User: The target is a type II toxin-antitoxin system VapC family toxin from Chloroflexota.

Target sequence: MILYLDTSALIKRYILEDGSADVVGWMKDAELIGVSLVTRVEMVSALTRAIRGNRLPSDEGVEALDEFRAQWTDFQHINIDDALIVRADLLAVAYGLKGYDAVQLACALTWKDLLNVPVKFATYDVELYSAARKSGLDILP

Starting minibinder: DDDDDDKDKEAMKKILKFMIKIIRKLMKAMADEAADDGDDDEDDEEVKAFIKALIKFARKIAQEIIQYLMNQ

Here is the predicted structure of the unmutated complex.
Amino acid sequence: MILYLDTSALIKRYILEDGSADVVGWMKDAELIGVSLVTRVEMVSALTRAIRGNRLPSDEGVEALDEFRAQWTDFQHINIDDALIVRADLLAVAYGLKGYDAVQLACALTWKDLLNVPVKFATYDVELYSAARKSGLDILP
Amino acid sequence: DDDDDDKDKEAMKKILKFMIKIIRKLMKAMADEAADDGDDDEDDEEVKAFIKALIKFARKIAQEIIQYLMNQ
């Protein structure tokens, strides 16, 4: 499959929590894995904030960051240009999405349009899940 | 609408689809090799490592094509 993950799905690859086994399985079965270029900053922020908030031991958080950074070049990166931001703007209006959720959806749709094949969209954000389904993406879980 | 740009994009999209097929076949070969684990041969581990490196290389080529297409 061709797989896009937003940050809520991708983080489960590196931090063991509910849904991690599914995410690992989907990533293993994917010919290509796509993420937004901004996902790097979102992942680093999420892990760092979890460490600072004592929700994640520092050693586990550092290991997760190191593994993610080592794997970053294995993902297809969807770049953010003005056209993509205009698309994200329209999606935020249409579906009432948070700014970065709209960027994630715009990236996935832009990547699907370019590939012209079915793209699986993996997310655990309820509002983003609903918007992606309405946009014609195949959704996971 | 630029005809030459459209022809170049369509050619690169065809190459991209071919690369995705290659990745799929290599992933199948990797899965078939893993299913043959009853034979603890070091050559099997070298074959698995080689197929994994080919998958990584083929993905890198596909990524470069996609990046080219996104920049057009």

Model: All structures and binding outcomes here are computed, and only experiments could confirm them.

User: What does I23H+M70V do to the starting binder?

Model: It underperforms by a wide margin in silico, so the start remains the parent, the design each round builds on. In the parent, I23 on helix 1 rests against target E31, and M70 on helix 2 against target I78 and L114. The variant cannot be placed reliably. A more polar histidine and a shorter valine may weaken both patches, but their effects cannot be separated.

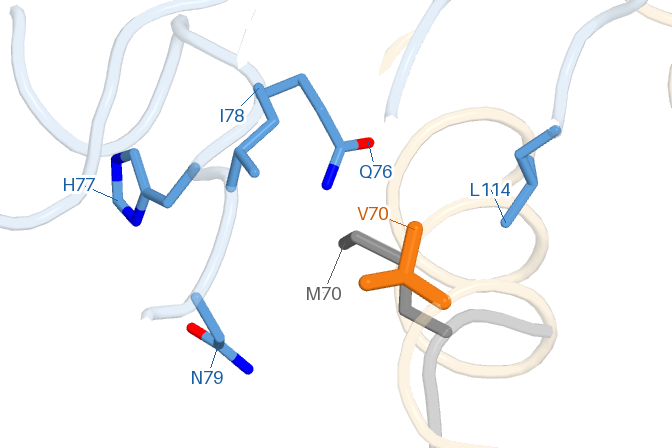
M70V, overlaid on the parent's pose near target Q76, I78 and L114, with the old side chain gray, the new one orange and target residues blue. These views use one predicted model apiece and draw its polar contacts as dashes; the text counts only contacts that most of the models share.

User: How about L16P+K17Y+R24Y+L69V?

Model: This also falls far below the parent in silico, with no dependable pose. The mutations replace L16 and L69, which meet target L115 and L114 respectively, and R24, which forms a salt bridge with target E31. K17 only grazes the target. Proline may also disrupt helix 1.

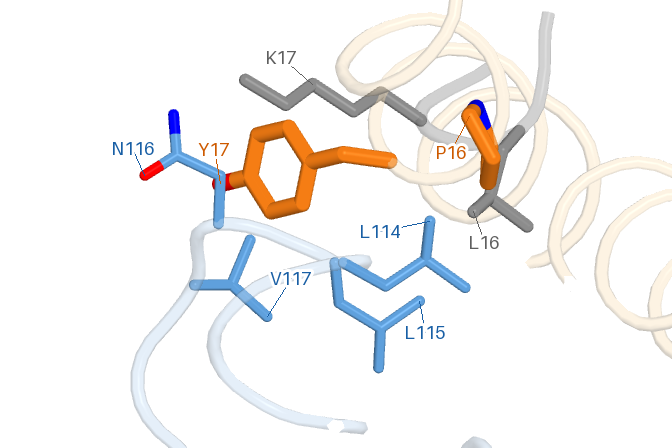
K17Y and L16P near target L114, L115, N116 and V117.

User: And K13Q+L16V+A34E+K56R?

Model: It outperforms the parent in silico and takes its place. Q13 gains a hydrogen bond to the backbone of target L114, while E34 and R56 form salt bridges with target K28 and D74 respectively. Binder K17 settles against target V117, and K60 bonds to the backbone of target T73. These gains plausibly outweigh the smaller V16's looser touch on target L115 and I66's lost contact with target L114, though no mutation earns the credit alone.

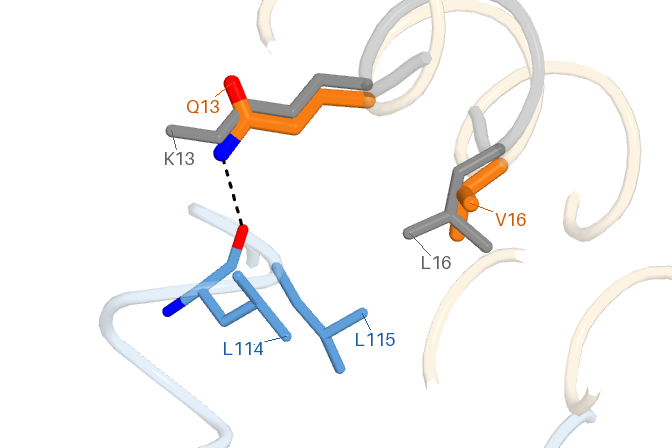
L16V and K13Q beside target L114 and L115.

User: What happens with Q13R+N71T?

Model: The prediction is about level, and the parent stays. R13 gives up glutamine's hydrogen bond to target L114, while binder position 71 only brushes target N79 either way. That bond appears dispensable here.

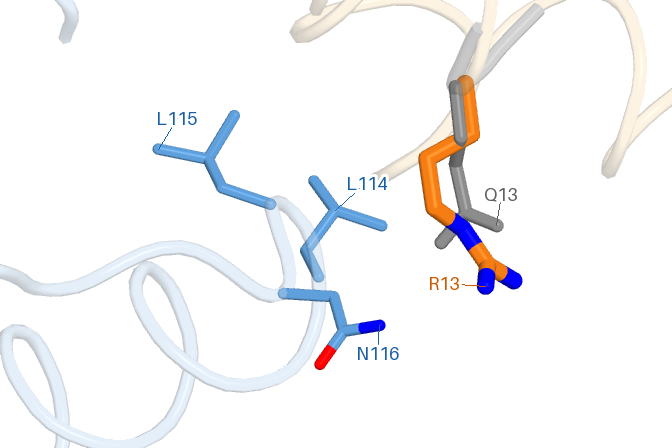
Q13R near target L114, L115 and N116.

User: What about E34I+R56P+Q63A+Q67N?

Model: This set underperforms in silico. The salt bridges to target K28 and D74 disappear, and A63 loses glutamine's bond to the backbone of target D74. The shorter N67 still bonds to target Q76 but no longer to N79, and binder K60 releases target T73. Lost polar contacts, a proline within helix 2, or both could be responsible.

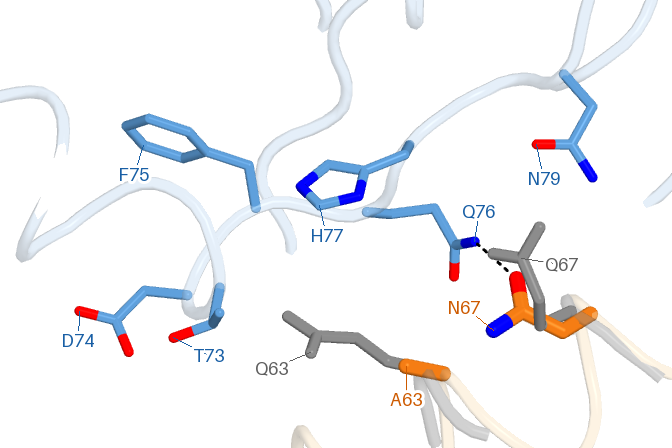
Q67N and Q63A near target D74, Q76 and N79.

User: How does E34Q+L69P fare?

Model: In silico, it underperforms the parent. Neutral Q34 loses the salt bridge to target K28, and P69 loses leucine's packing against target L114. Binder Q13 and R59 gain contacts, but K60, Q63 and I66 lose some, suggesting that proline may unsettle how helix 2 lies on the target.

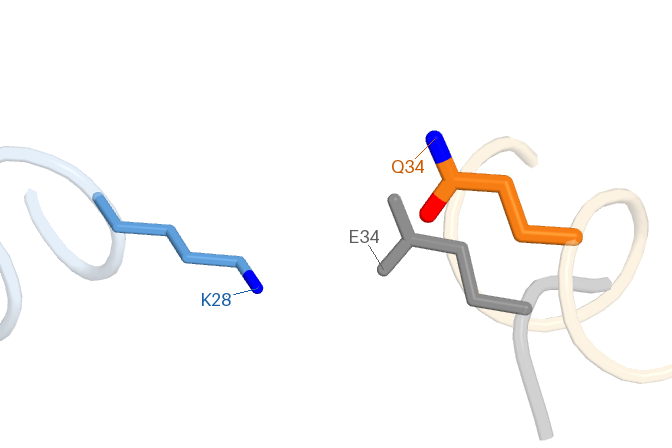
E34Q with target K28.

User: And R56Q+R59Q?

Model: It roughly matches the parent in silico and is not carried forward. Q56 loses the salt bridge to target D74. Q59 keeps arginine's bond to the target backbone at E31, drops the one at A30 and leans on target L32, while binder M70 picks up target Q76. Neither positive charge seems essential, perhaps because glutamine can still donate a hydrogen bond from position 59.

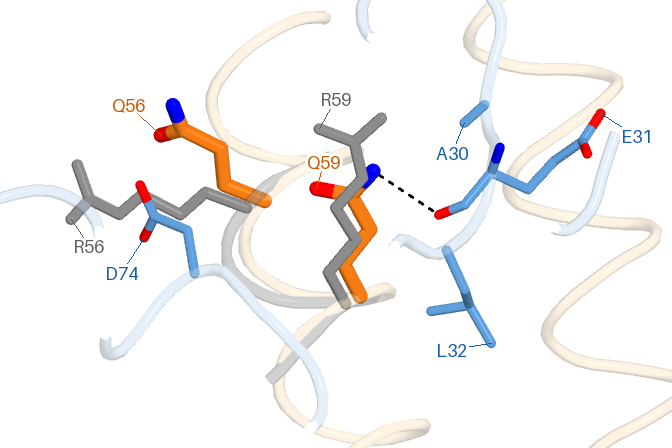
R59Q and R56Q with target A30, E31, L32 and D74.

User: What comes of R24P+R56M?

Model: It underperforms heavily in silico. P24 still touches target E31 but cannot form a salt bridge, M56 loses target D74, and binder I20 slips off target E31. Since the previous round tolerates losing the bridge from position 56, suspicion falls on P24, which removes a charge and probably distorts helix 1.

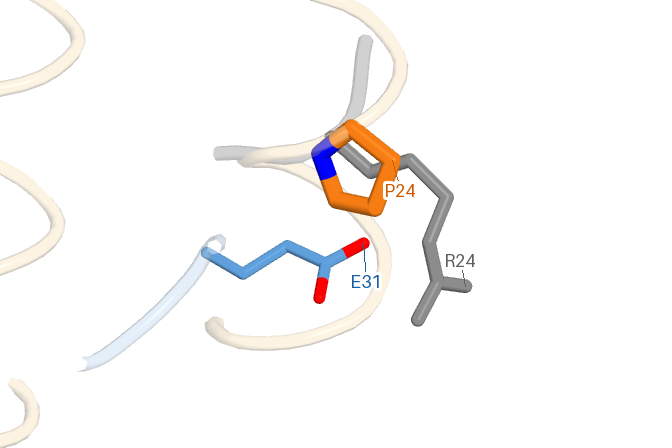
R24P beside target E31.

User: How about I66Y+M70Q?

Model: This pair outperforms in silico and becomes the parent. Where I66 meets target Q76 and L115, the larger tyrosine spreads across target I78, W111, L114 and L115. Q70 gives up methionine's contact with target I78, keeps L114 and bonds to the backbone of target N79. Binder V16 and A62 gain packing and R59 gains a backbone bond, although K60 and Q63 lose their bonds to target T73 and D74. An aromatic ring filling a hydrophobic patch, with an amide at its edge, is a plausible explanation, but neither mutation is tested alone.

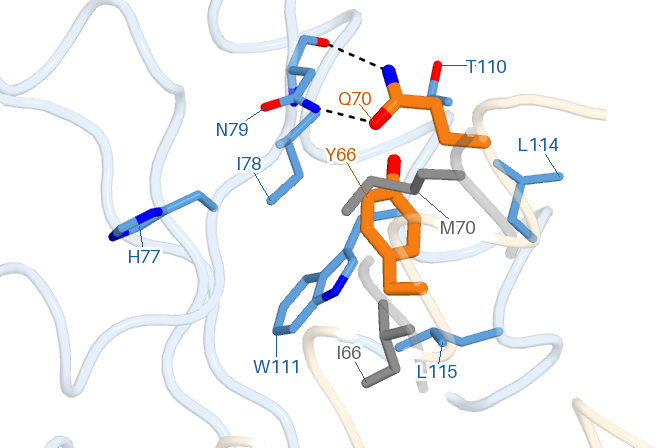
I66Y and M70Q with target I78, N79, W111, L114 and L115.

User: What does K60R+Q67N do?

Model: The computed outcome hardly moves, so the parent stays. N67 forms a hydrogen bond with target N79, which Q67 only skims, yet this brings no evident benefit. Binder position 60 has no lasting contact with either side chain.

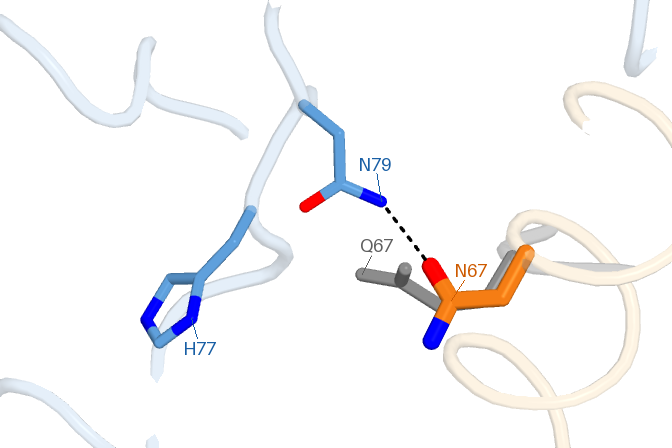
Q67N near target H77 and N79.

User: And M27L+K60R?

Model: It performs on a par with the parent in silico and is not kept. M27 lies along target D29, A30 and E31, whereas branched leucine reaches only E31. R60 just grazes target T73. Methionine's broader contact appears optional in this setting.

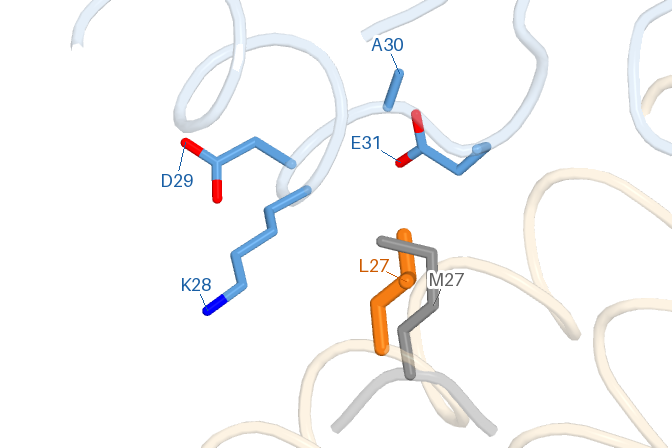
M27L beside target K28, D29, A30 and E31.

User: What about D44L+K60R?

Model: Again the prediction is essentially unchanged, and the parent stands. Neither helix 2 position holds a steady contact before or after, which may be why even swapping an acid for a hydrophobic residue matters little.

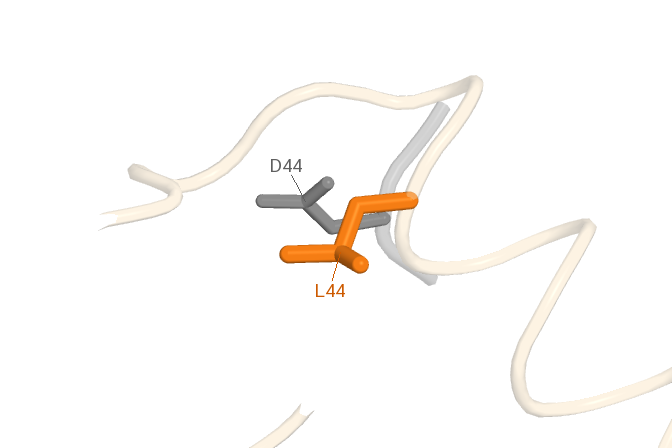
D44L, with no target residue close enough to be drawn.

User: How does R24K+K60R fare?

Model: It comes out about even in silico and is not adopted. K24 still lies against target E31 but loses arginine's salt bridge to it and the bond to the backbone of target D29. R60 stays unengaged. This tolerance suggests that the earlier drop with R24P+R56M owes more to proline than to the missing bridge.

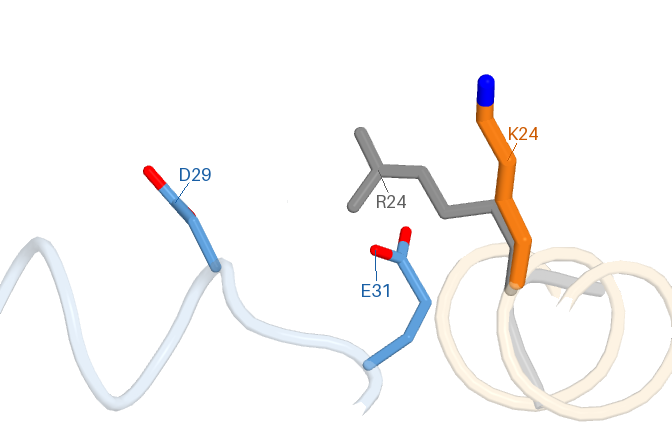
R24K with target D29 and E31.

User: What happens with Q13V+K17F+L69E+Q70L?

Model: The variant sharply underperforms in silico and has no trustworthy pose. The parent's Q13, K17 and Q70 bond to the target backbone at L114, N116 and N79 respectively, which their hydrophobic replacement side chains cannot do. L69E meanwhile puts a charge where leucine meets target L114. Mismatched polarity is a reasonable guess for the set as a whole.

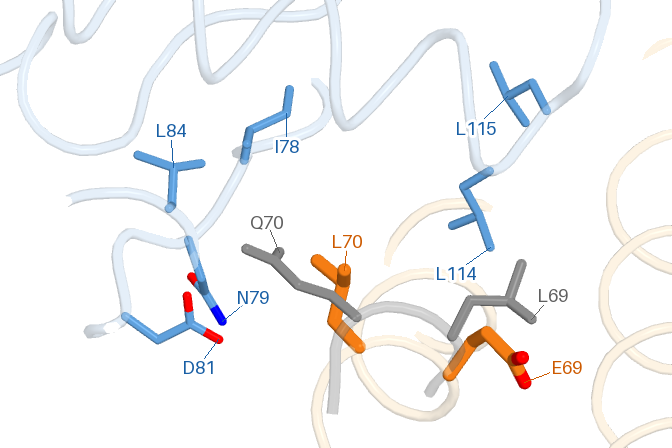
Q70L and L69E near target I78, N79, L114 and L115.

User: And K9M+V16L+I23R+M27L?

Model: It trails far behind the parent in silico, and no reliable placement emerges. K9 only brushes target L114, while leucine is tolerated at binder positions 16 and 27 in earlier designs. That leaves I23R as a suspect: a long, charged side chain may fail to reproduce isoleucine's packing against target E31, despite the complementary charge. The round does not isolate it.

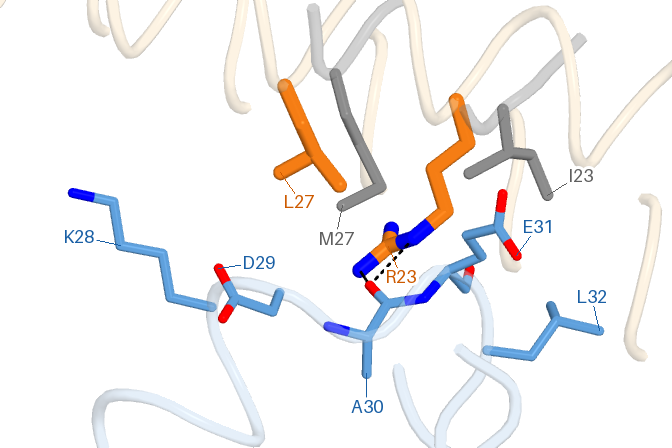
M27L and I23R near target D29, A30, E31 and L32.

User: What comes of Q13R+K17E+R59M+Q70R?

Model: It underperforms severely in silico and adopts a different pose. R13 and E17 lose the contacts around target L114, N116 and V117. M59 lies against target Q76 and L115 instead of bonding to the target backbone at A30 and E31. R70 trades target N79 for a bond to T110, but sits near target R87, where like charges may repel. With the binder shifted, individual causes are unclear.

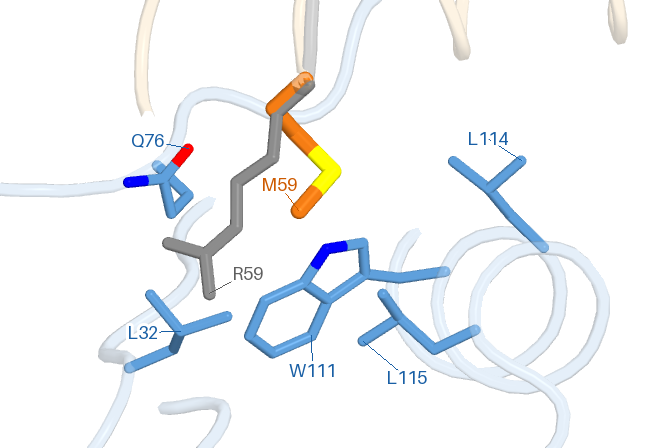
R59M, with the parent overlaid on the new pose, near target L32, Q76, W111, L114 and L115.

User: How about M27L+R59I?

Model: In silico this greatly underperforms, leaving no credible pose. M27L is tolerated alongside K60R, so R59I is the likelier cause. Isoleucine's side chain cannot replace arginine's hydrogen bonds to the backbone of target A30 and E31. That reading also fits the tolerated glutamine, which keeps the E31 bond, and the poor showing of the methionine variant.

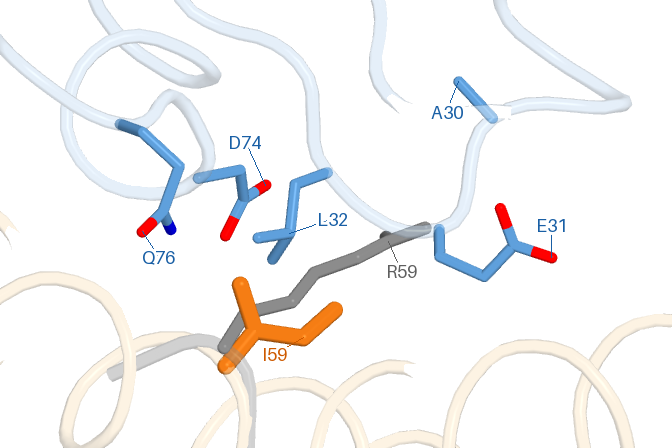
R59I, overlaid on the parent's pose near target A30, E31, L32, D74 and Q76.

User: Which design comes out best overall?

Model: The one carrying K13Q+L16V+A34E+K56R+I66Y+M70Q. It far outperforms the start in silico, and its interface is predicted with confidence.

Final sequence: DDDDDDKDKEAMQKIVKFMIKIIRKLMKAMADEEADDGDDDEDDEEVKAFIKALIRFARKIAQEIYQYLQNQ

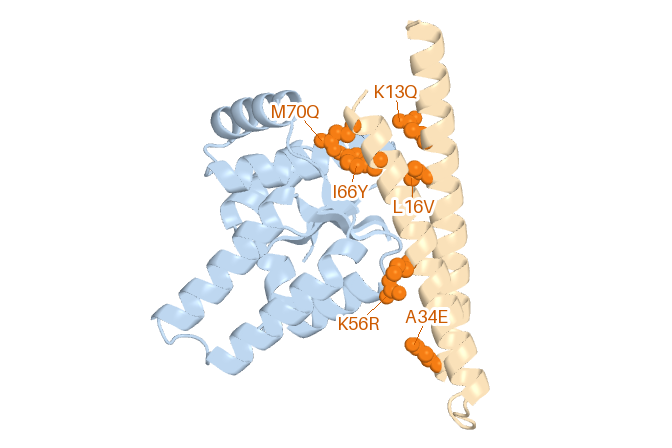
The final complex, with the target pale blue, the binder pale orange and side chains that differ from the start as orange spheres.

User: What does this target want from a binder?

Model: The predictions favor hydrophobic packing bordered by hydrogen bonds to the target's backbone. On helix 2, that means aromatic Y66 against target I78, W111, L114 and L115, with nonpolar L69 on target L114 and small A62 on target L32. Around them, the amides Q63 and Q70 engage target Q76, H77 and N79, and a donor at position 59, arginine or glutamine, reaches the backbone of target E31.

On helix 1, they favor nonpolar side chains at 16, 20, 23 and 27, covering target L115, I2 and the stretch from D29 to L32. Arginine or lysine suits position 24, and polar Q13 and K17 reach the target backbone at L114 and N116. Individual salt bridges seem less important, and the changes tried at binder positions 44, 60 and 71 make little difference.

The predictions disfavor prolines in either helix, a hydrophobic residue at 59, a charge at 23 or 69, and replacing the polar contacts at 13, 17 and 70 together. Each of these warnings is inferred from combined mutations.